Editing a nanobody against an archaeal DUF86 protein

The starting design was a 126-residue nanobody set against two helices, and the loop between them, of a DUF86 domain-containing protein from Archaea. Every structure and every change in binding described here was computed from modelled interfaces, and none was measured.

Target sequence: MNLKDLIREVIERGIYYEGAIILKSLAEKLHDIEKGEGDCGIIEAFEIGLLLGSLRNHLFYDEYIKLENLVLDSIEKCLLRKK

Starting nanobody: EVQLQASGGGLVQAGGSLRLSCAASGRTDSILNMAWFRQAPGKEREFVTAIILIFGISSYTDSVKGRFTISRDNAKNTVYLEMNSLKPEDTAVYYCATIVGKRIKFSTKPEDYQYWGQGTQVTVSS

In silico complex, binder last:
Amino acid sequence: MNLKDLIREVIERGIYYEGAIILKSLAEKLHDIEKGEGDCGIIEAFEIGLLLGSLRNHLFYDEYIKLENLVLDSIEKCLLRKK
Amino acid sequence: EVQLQASGGGLVQAGGSLRLSCAASGRTDSILNMAWFRQAPGKEREFVTAIILIFGISSYTDSVKGRFTISRDNAKNTVYLEMNSLKPEDTAVYYCATIVGKRIKFSTKPEDYQYWGQGTQVTVSS
């Protein structure tokens, strides 16, 4: 499952606008990393972690675990690219 | 308060194309999605497509997938419906509608939409 599919699932069942803004911010950071324009240093990874943590009350448990895995995969790929 | 104006309808031959526009005015910063519904004579209003404005993510009813494309221009507060490979069964009055408030979701139910535009007639002849 990719990030766009996860966002579609969340929208299908509904999400409050506040949670949607946080999710959009996280998605933009992950897209920047995927394009090679983002940074995956300790500060950026921390900021991504804060956004992810803020979504705990906005997502169902299975949605949150899927998102966490996507975040971790994205950061890991970015770190390997920087070697 | 939100006002919606739909336009771009007309008469086309089967297989033809049309582009509908839905322009929003008023409190447009409260708009969460924009959708197209259609109503053929003697039938209930039915969902066609919607787009979630913050994400640009869209949903389509099965009968129009691959033929219709919804898009947005957030700078102009306008949503477009490009209709290709039109069929006589696409003949209907097309309405744009929106959900405002605090919760983002797709909905195929007309009762979930708070603001509606005037309809624009689309007629597809064989």

Residues are numbered sequentially along each chain, without an antibody numbering scheme. The nanobody's CDR2 lay against the helices: I52 touched target I11, I57 touched target I7, I54 rested on target A20, I21 and K24, and F55 reached across both helices. Binder S58 added a backbone hydrogen bond to target R8. In CDR3, binder K102, I104 and F106 paired backbone to backbone with target Y17, I15 and I11, respectively. From CDR1, L32 leaned on target Y17.

1. K105G, in CDR3, left predicted affinity essentially unchanged. The lysine had only grazed target I11 and G14, and glycine did the same. The long, charged side chain apparently contributed little in this setting, and the starting design remained the best design so far.

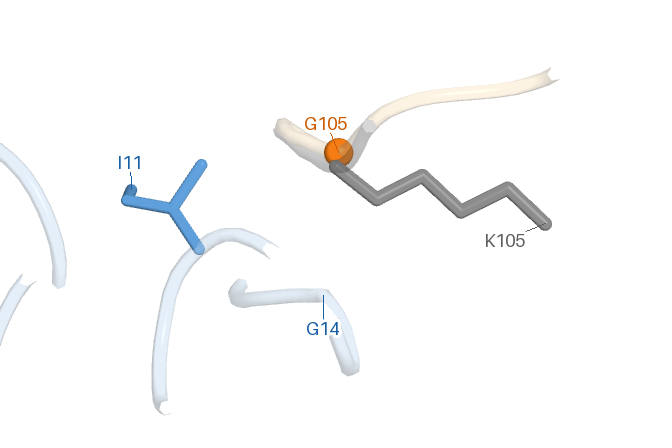
Binder edit K105G beside target I11 and G14, with the old side chain in gray, the new one in orange and the target's residues in blue. Here and below, any dashes link polar atoms that lie close in one sampled model; a bond that most other predictions lack is treated as absent in the text.

2. With I104F, predicted affinity decreased sharply. Binder I104 had rested against target Y17 while its backbone bonded to that of target I15. The phenylalanine candidate could not be placed reliably on the target, so there were no new contacts to inspect. A rigid ring may be too bulky where the two backbones run so close.

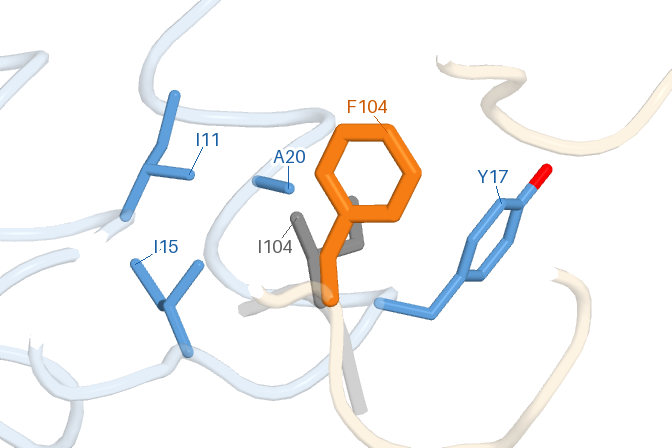
Binder edit I104F with target I11, I15, Y17 and A20.

3. I54Q, in CDR2, was predicted to be severely damaging. The isoleucine had covered target A20, I21 and K24 and made a backbone hydrogen bond to K24. Glutamine yielded no trustworthy model of the complex. Its polar amide is probably a poor partner for a patch made of alanine, isoleucine and the hydrocarbon stem of a lysine.

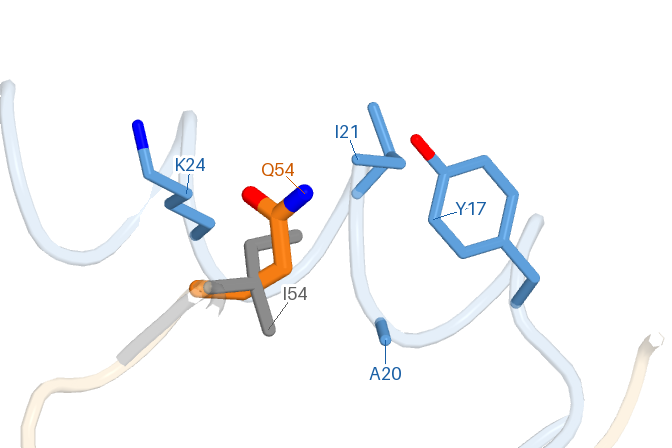
Binder edit I54Q with target Y17, A20, I21 and K24.

4. The R103M candidate was expected to be a stronger binder and became the best design so far. The arginine in CDR3 had scarcely brushed target I15 and Y16, whereas methionine settled against G14, I15 and Y16. A flexible, uncharged side chain seems to lie more easily along this stretch of the target's loop.

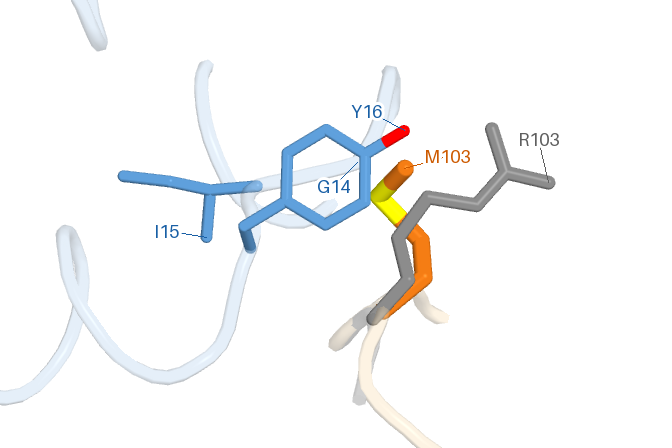
Binder edit R103M at target G14, I15 and Y16.

5. Predicted affinity decreased with F106Y. The backbone bond to target I11 survived, but the ring's packing moved from I11 to target E12, and binder S59 gained a hydrogen bond to target R8. The added hydroxyl may have drawn the ring away from a useful nonpolar contact, at a cost the new bond did not repay.

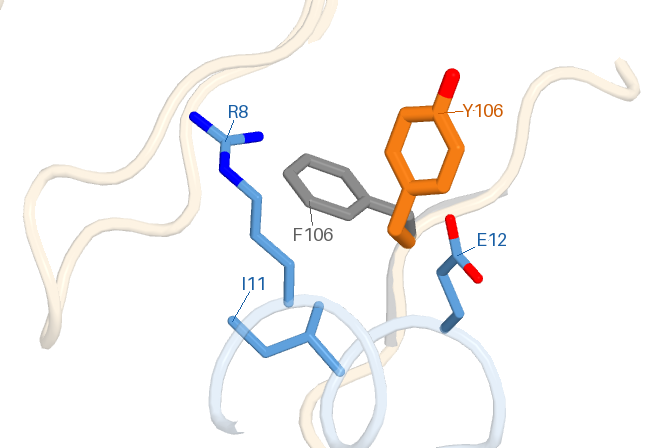
Binder edit F106Y near target R8, I11 and E12.

6. F55I was expected to make a far weaker binder. The phenylalanine had bridged target I7 and I11 on one helix and A20, L23 and K24 on the other. With isoleucine, no dependable binding arrangement emerged. Being hydrophobic was apparently not enough, perhaps because a short, branched side chain cannot span that gap.

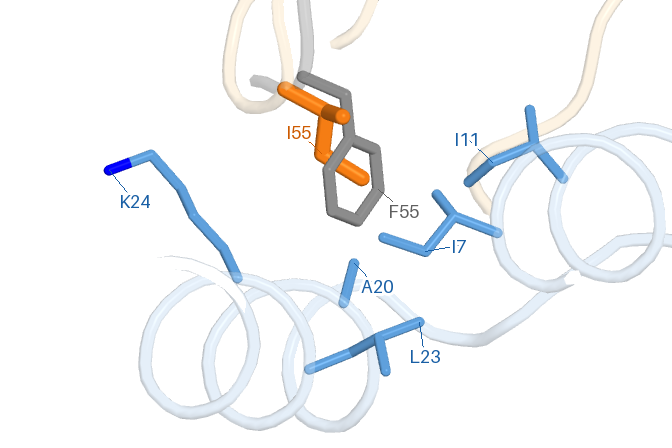
Binder edit F55I among target I7, I11, A20, L23 and K24.

7. F106M was predicted to be advantageous, and it was carried forward with R103M. Like phenylalanine, methionine lay against target I11 and kept the backbone bond to it. Nearby, binder I104 gained packing against target I15. A slimmer, more flexible side chain may have let CDR3 fit the target's loop more closely.

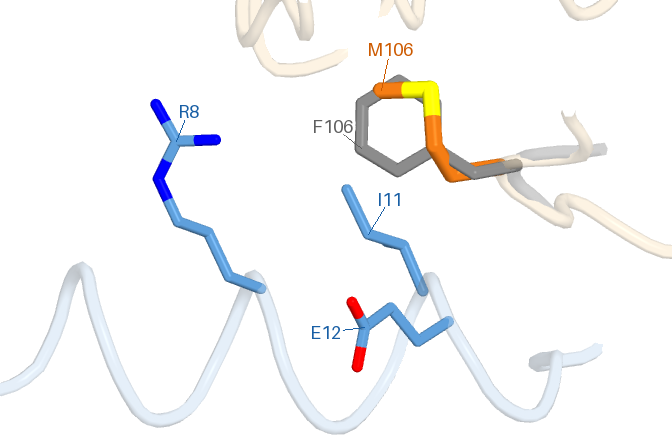
Binder edit F106M near target R8, I11 and E12.

8. I54L was predicted to be tolerated, with no clear gain, so isoleucine stayed. Leucine reproduced the contacts with target A20, I21 and K24, including the backbone hydrogen bond, although binder I104 lost its packing against target I15. Beside the glutamine result, this suggests that nonpolar character matters more here than where the side chain branches.

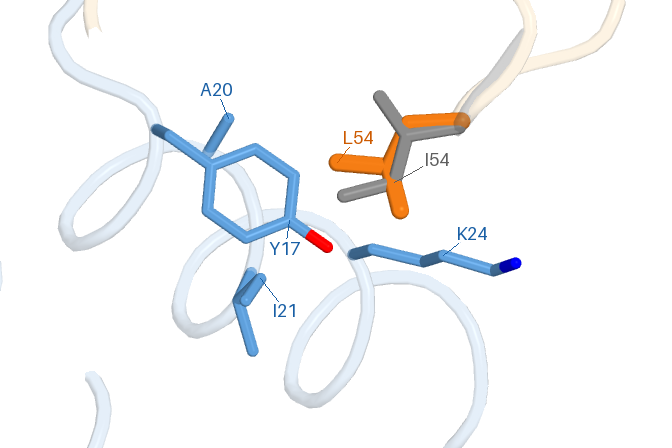
Binder edit I54L with target Y17, A20, I21 and K24.

9. F55Y decreased predicted affinity. Tyrosine still touched target I7, I11, A20 and K24 and formed a hydrogen bond to the backbone of A20, but it no longer reached L23. Binder I54 also came away from target I21 and K24, while binder I104 picked up target A20. Accommodating the hydroxyl seems to have cost more in packing than its bond returned.

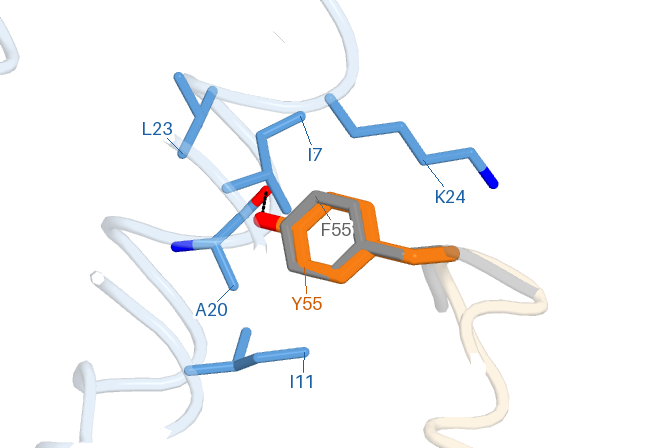
Binder edit F55Y among target I7, I11, A20, L23 and K24.

10. Predicted affinity increased with N33I, in CDR1, which joined R103M+F106M in the best design so far. Neither asparagine nor isoleucine kept any consistent contact with the target. Elsewhere, binder I54 gained target Y17, while binder I57 lost target I11 and binder I104 lost its packing against target I15. These shifts do not clearly explain the gain, though an indirect effect on the nanobody's loops is possible.

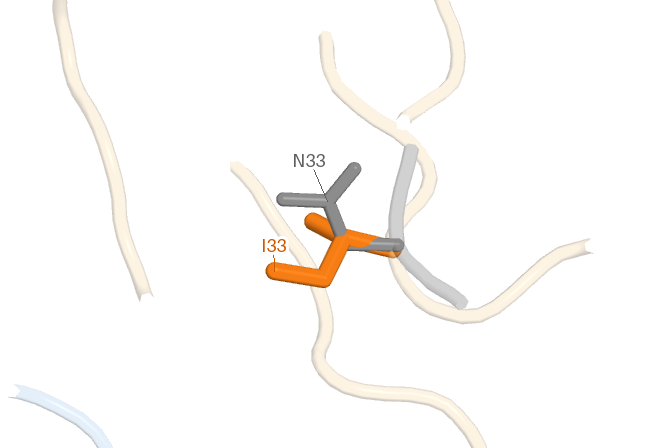
Binder edit N33I, with no target residue close enough to be drawn.

11. I57R was predicted to be damaging. The isoleucine had been lying against target I7 and R8. Arginine kept I7, reached target K4 and hydrogen-bonded to its backbone, but it also brought a positive charge close to that of R8, and binder S58 lost its backbone bond to R8. Repulsion and the lost bond probably outweighed the new contacts.

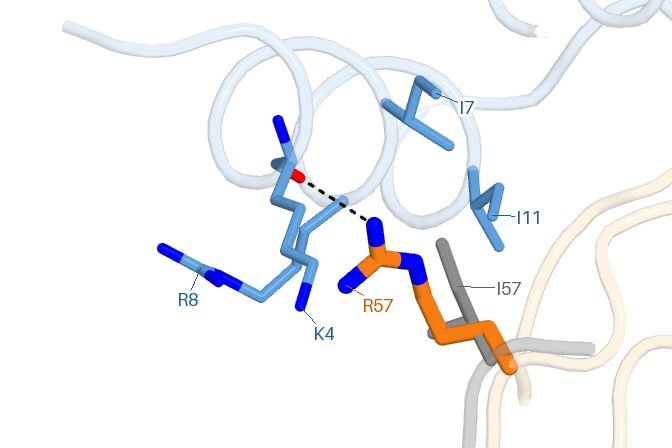
Binder edit I57R with target K4, I7, R8 and I11.

12. I52A made little difference to predicted affinity and was not kept. Alanine only skimmed target I11, where isoleucine had packed, and binder I54 lost target Y17. However, binder I57 and M106 both gained packing against I11, so these neighbours may have made up for the smaller side chain.

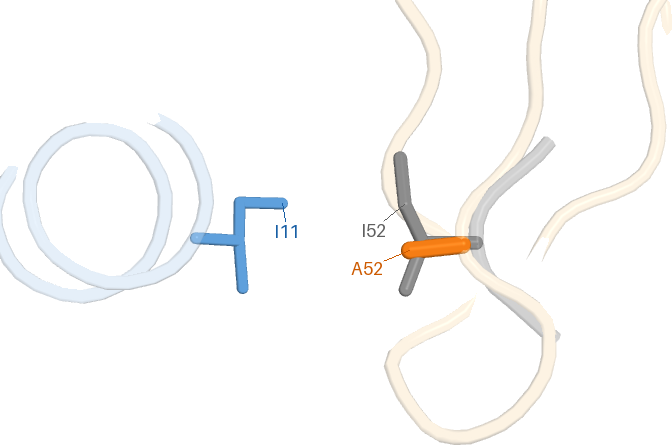
Binder edit I52A beside target I11.

13. The I52G candidate was expected to be a much weaker binder. Glycine had no lasting contact with the target, and although binder I57 and M106 again closed in on target I11, binder I54 lost target A20. Since alanine was tolerated, lost bulk alone is an unlikely explanation. Glycine's extra backbone freedom may have unsettled CDR2.

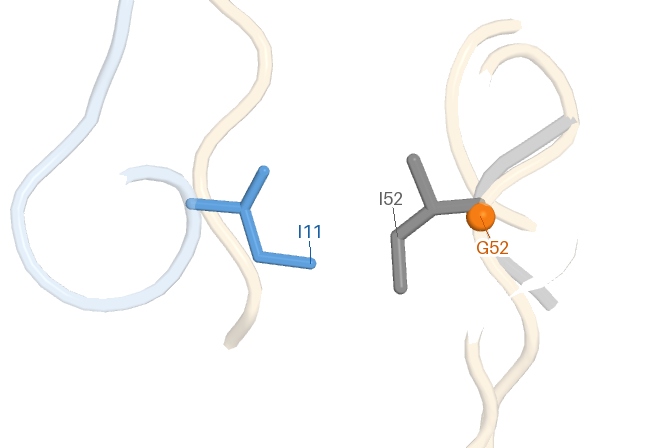
Binder edit I52G beside target I11.

14. F55S brought a large decrease in predicted affinity. Phenylalanine had touched five target residues across the two helices, whereas the serine candidate found no convincing position on the target. A small, polar side chain would presumably leave that largely nonpolar groove unfilled.

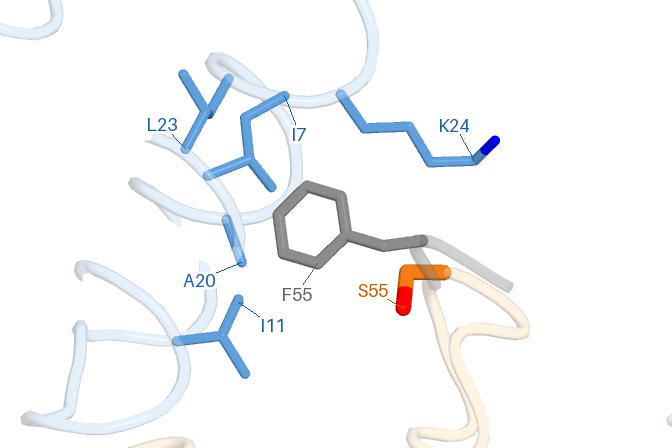
Binder edit F55S among target I7, I11, A20, L23 and K24.

15. M103E was expected to bind about as well as the best design so far, which kept its methionine. Glutamate held on to target G14 and Y16 while giving up I15. The position therefore does not seem to demand a hydrophobic residue. An unbranched side chain of moderate length that can lie along the loop may be enough.

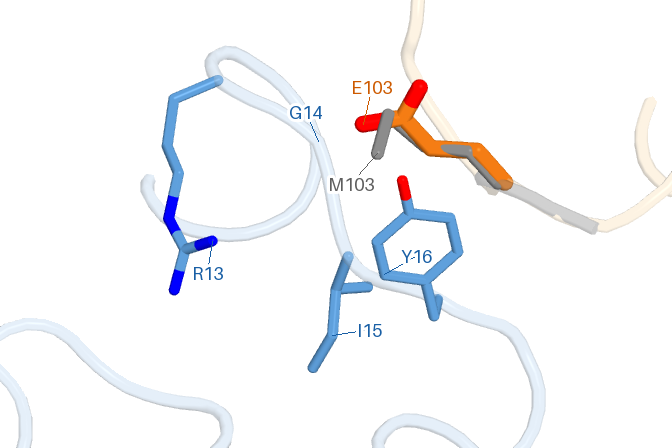
Binder edit M103E at target R13, G14, I15 and Y16.

16. Predicted affinity held steady with I57L, and the edit was not carried forward. Leucine preserved the contacts with target I7 and R8 and added one with target K4. Arginine had also reached K4 without a net benefit, which suggests that staying compatible with R8 matters more than extending along the helix.

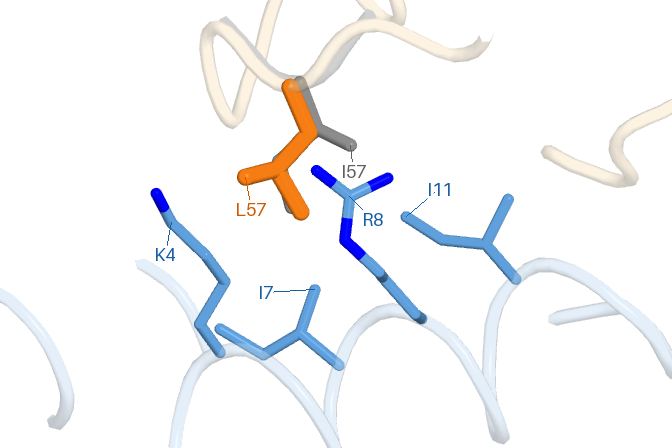
Binder edit I57L with target K4, I7, R8 and I11.

17. F55W was predicted to be highly damaging. Tryptophan touched the same five target residues as phenylalanine, but binder I54 lost target A20, and binder I57 lost target I7 and R8. The larger ring probably fitted only by pushing its CDR2 neighbours off the surface.

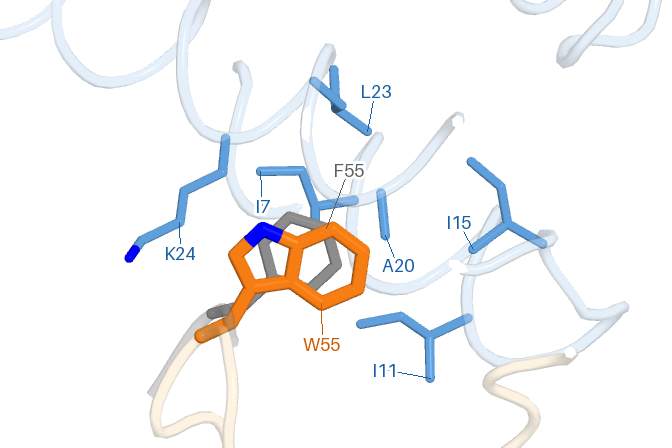
Binder edit F55W among target I7, I11, I15, A20, L23 and K24.

The best design overall was candidate 10, which carried N33I+R103M+F106M. It was expected to be a far stronger binder than the starting nanobody, and its interface was modelled with confidence.

Final nanobody: EVQLQASGGGLVQAGGSLRLSCAASGRTDSILIMAWFRQAPGKEREFVTAIILIFGISSYTDSVKGRFTISRDNAKNTVYLEMNSLKPEDTAVYYCATIVGKMIKMSTKPEDYQYWGQGTQVTVSS

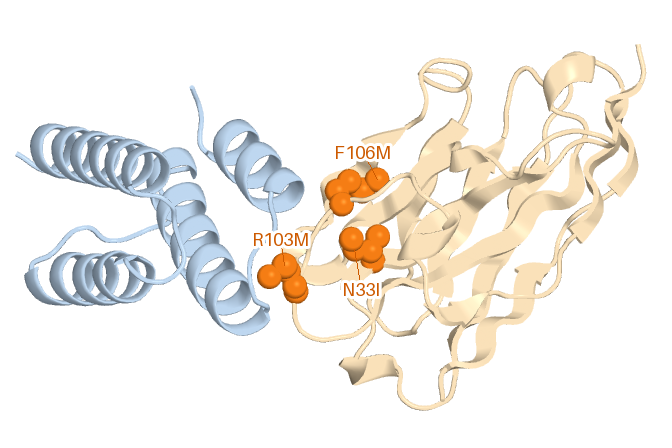
The whole final complex, with the target in pale blue, the binder in pale orange and the side chains changed by N33I+R103M+F106M as orange spheres.

Against this target, the predictions favor a binder that covers the two helices with well-sized hydrophobic side chains and pairs its backbone with target I11, I15 and Y17. Binder position 55 was the most demanding of those explored: phenylalanine bridged the helices, and isoleucine, serine, tyrosine and tryptophan all lowered predicted affinity. Around it, the predictions favor isoleucine or leucine at binder positions 54 and 57, and isoleucine or alanine at 52.

In CDR3, they favor isoleucine at 104, methionine or glutamate over arginine at 103, and methionine over phenylalanine or tyrosine at 106. The side chain at 105 appeared dispensable in the starting design, while isoleucine at 33 in CDR1 helped without steady contact with the target. The binder changes to avoid are glycine at 52, a polar residue such as glutamine at 54, a bulky ring at 104, and a positive charge at 57 beside target R8. A new hydrogen bond is also no reason by itself to keep an edit, since each candidate that gained one gave up existing contacts and was predicted to bind more weakly.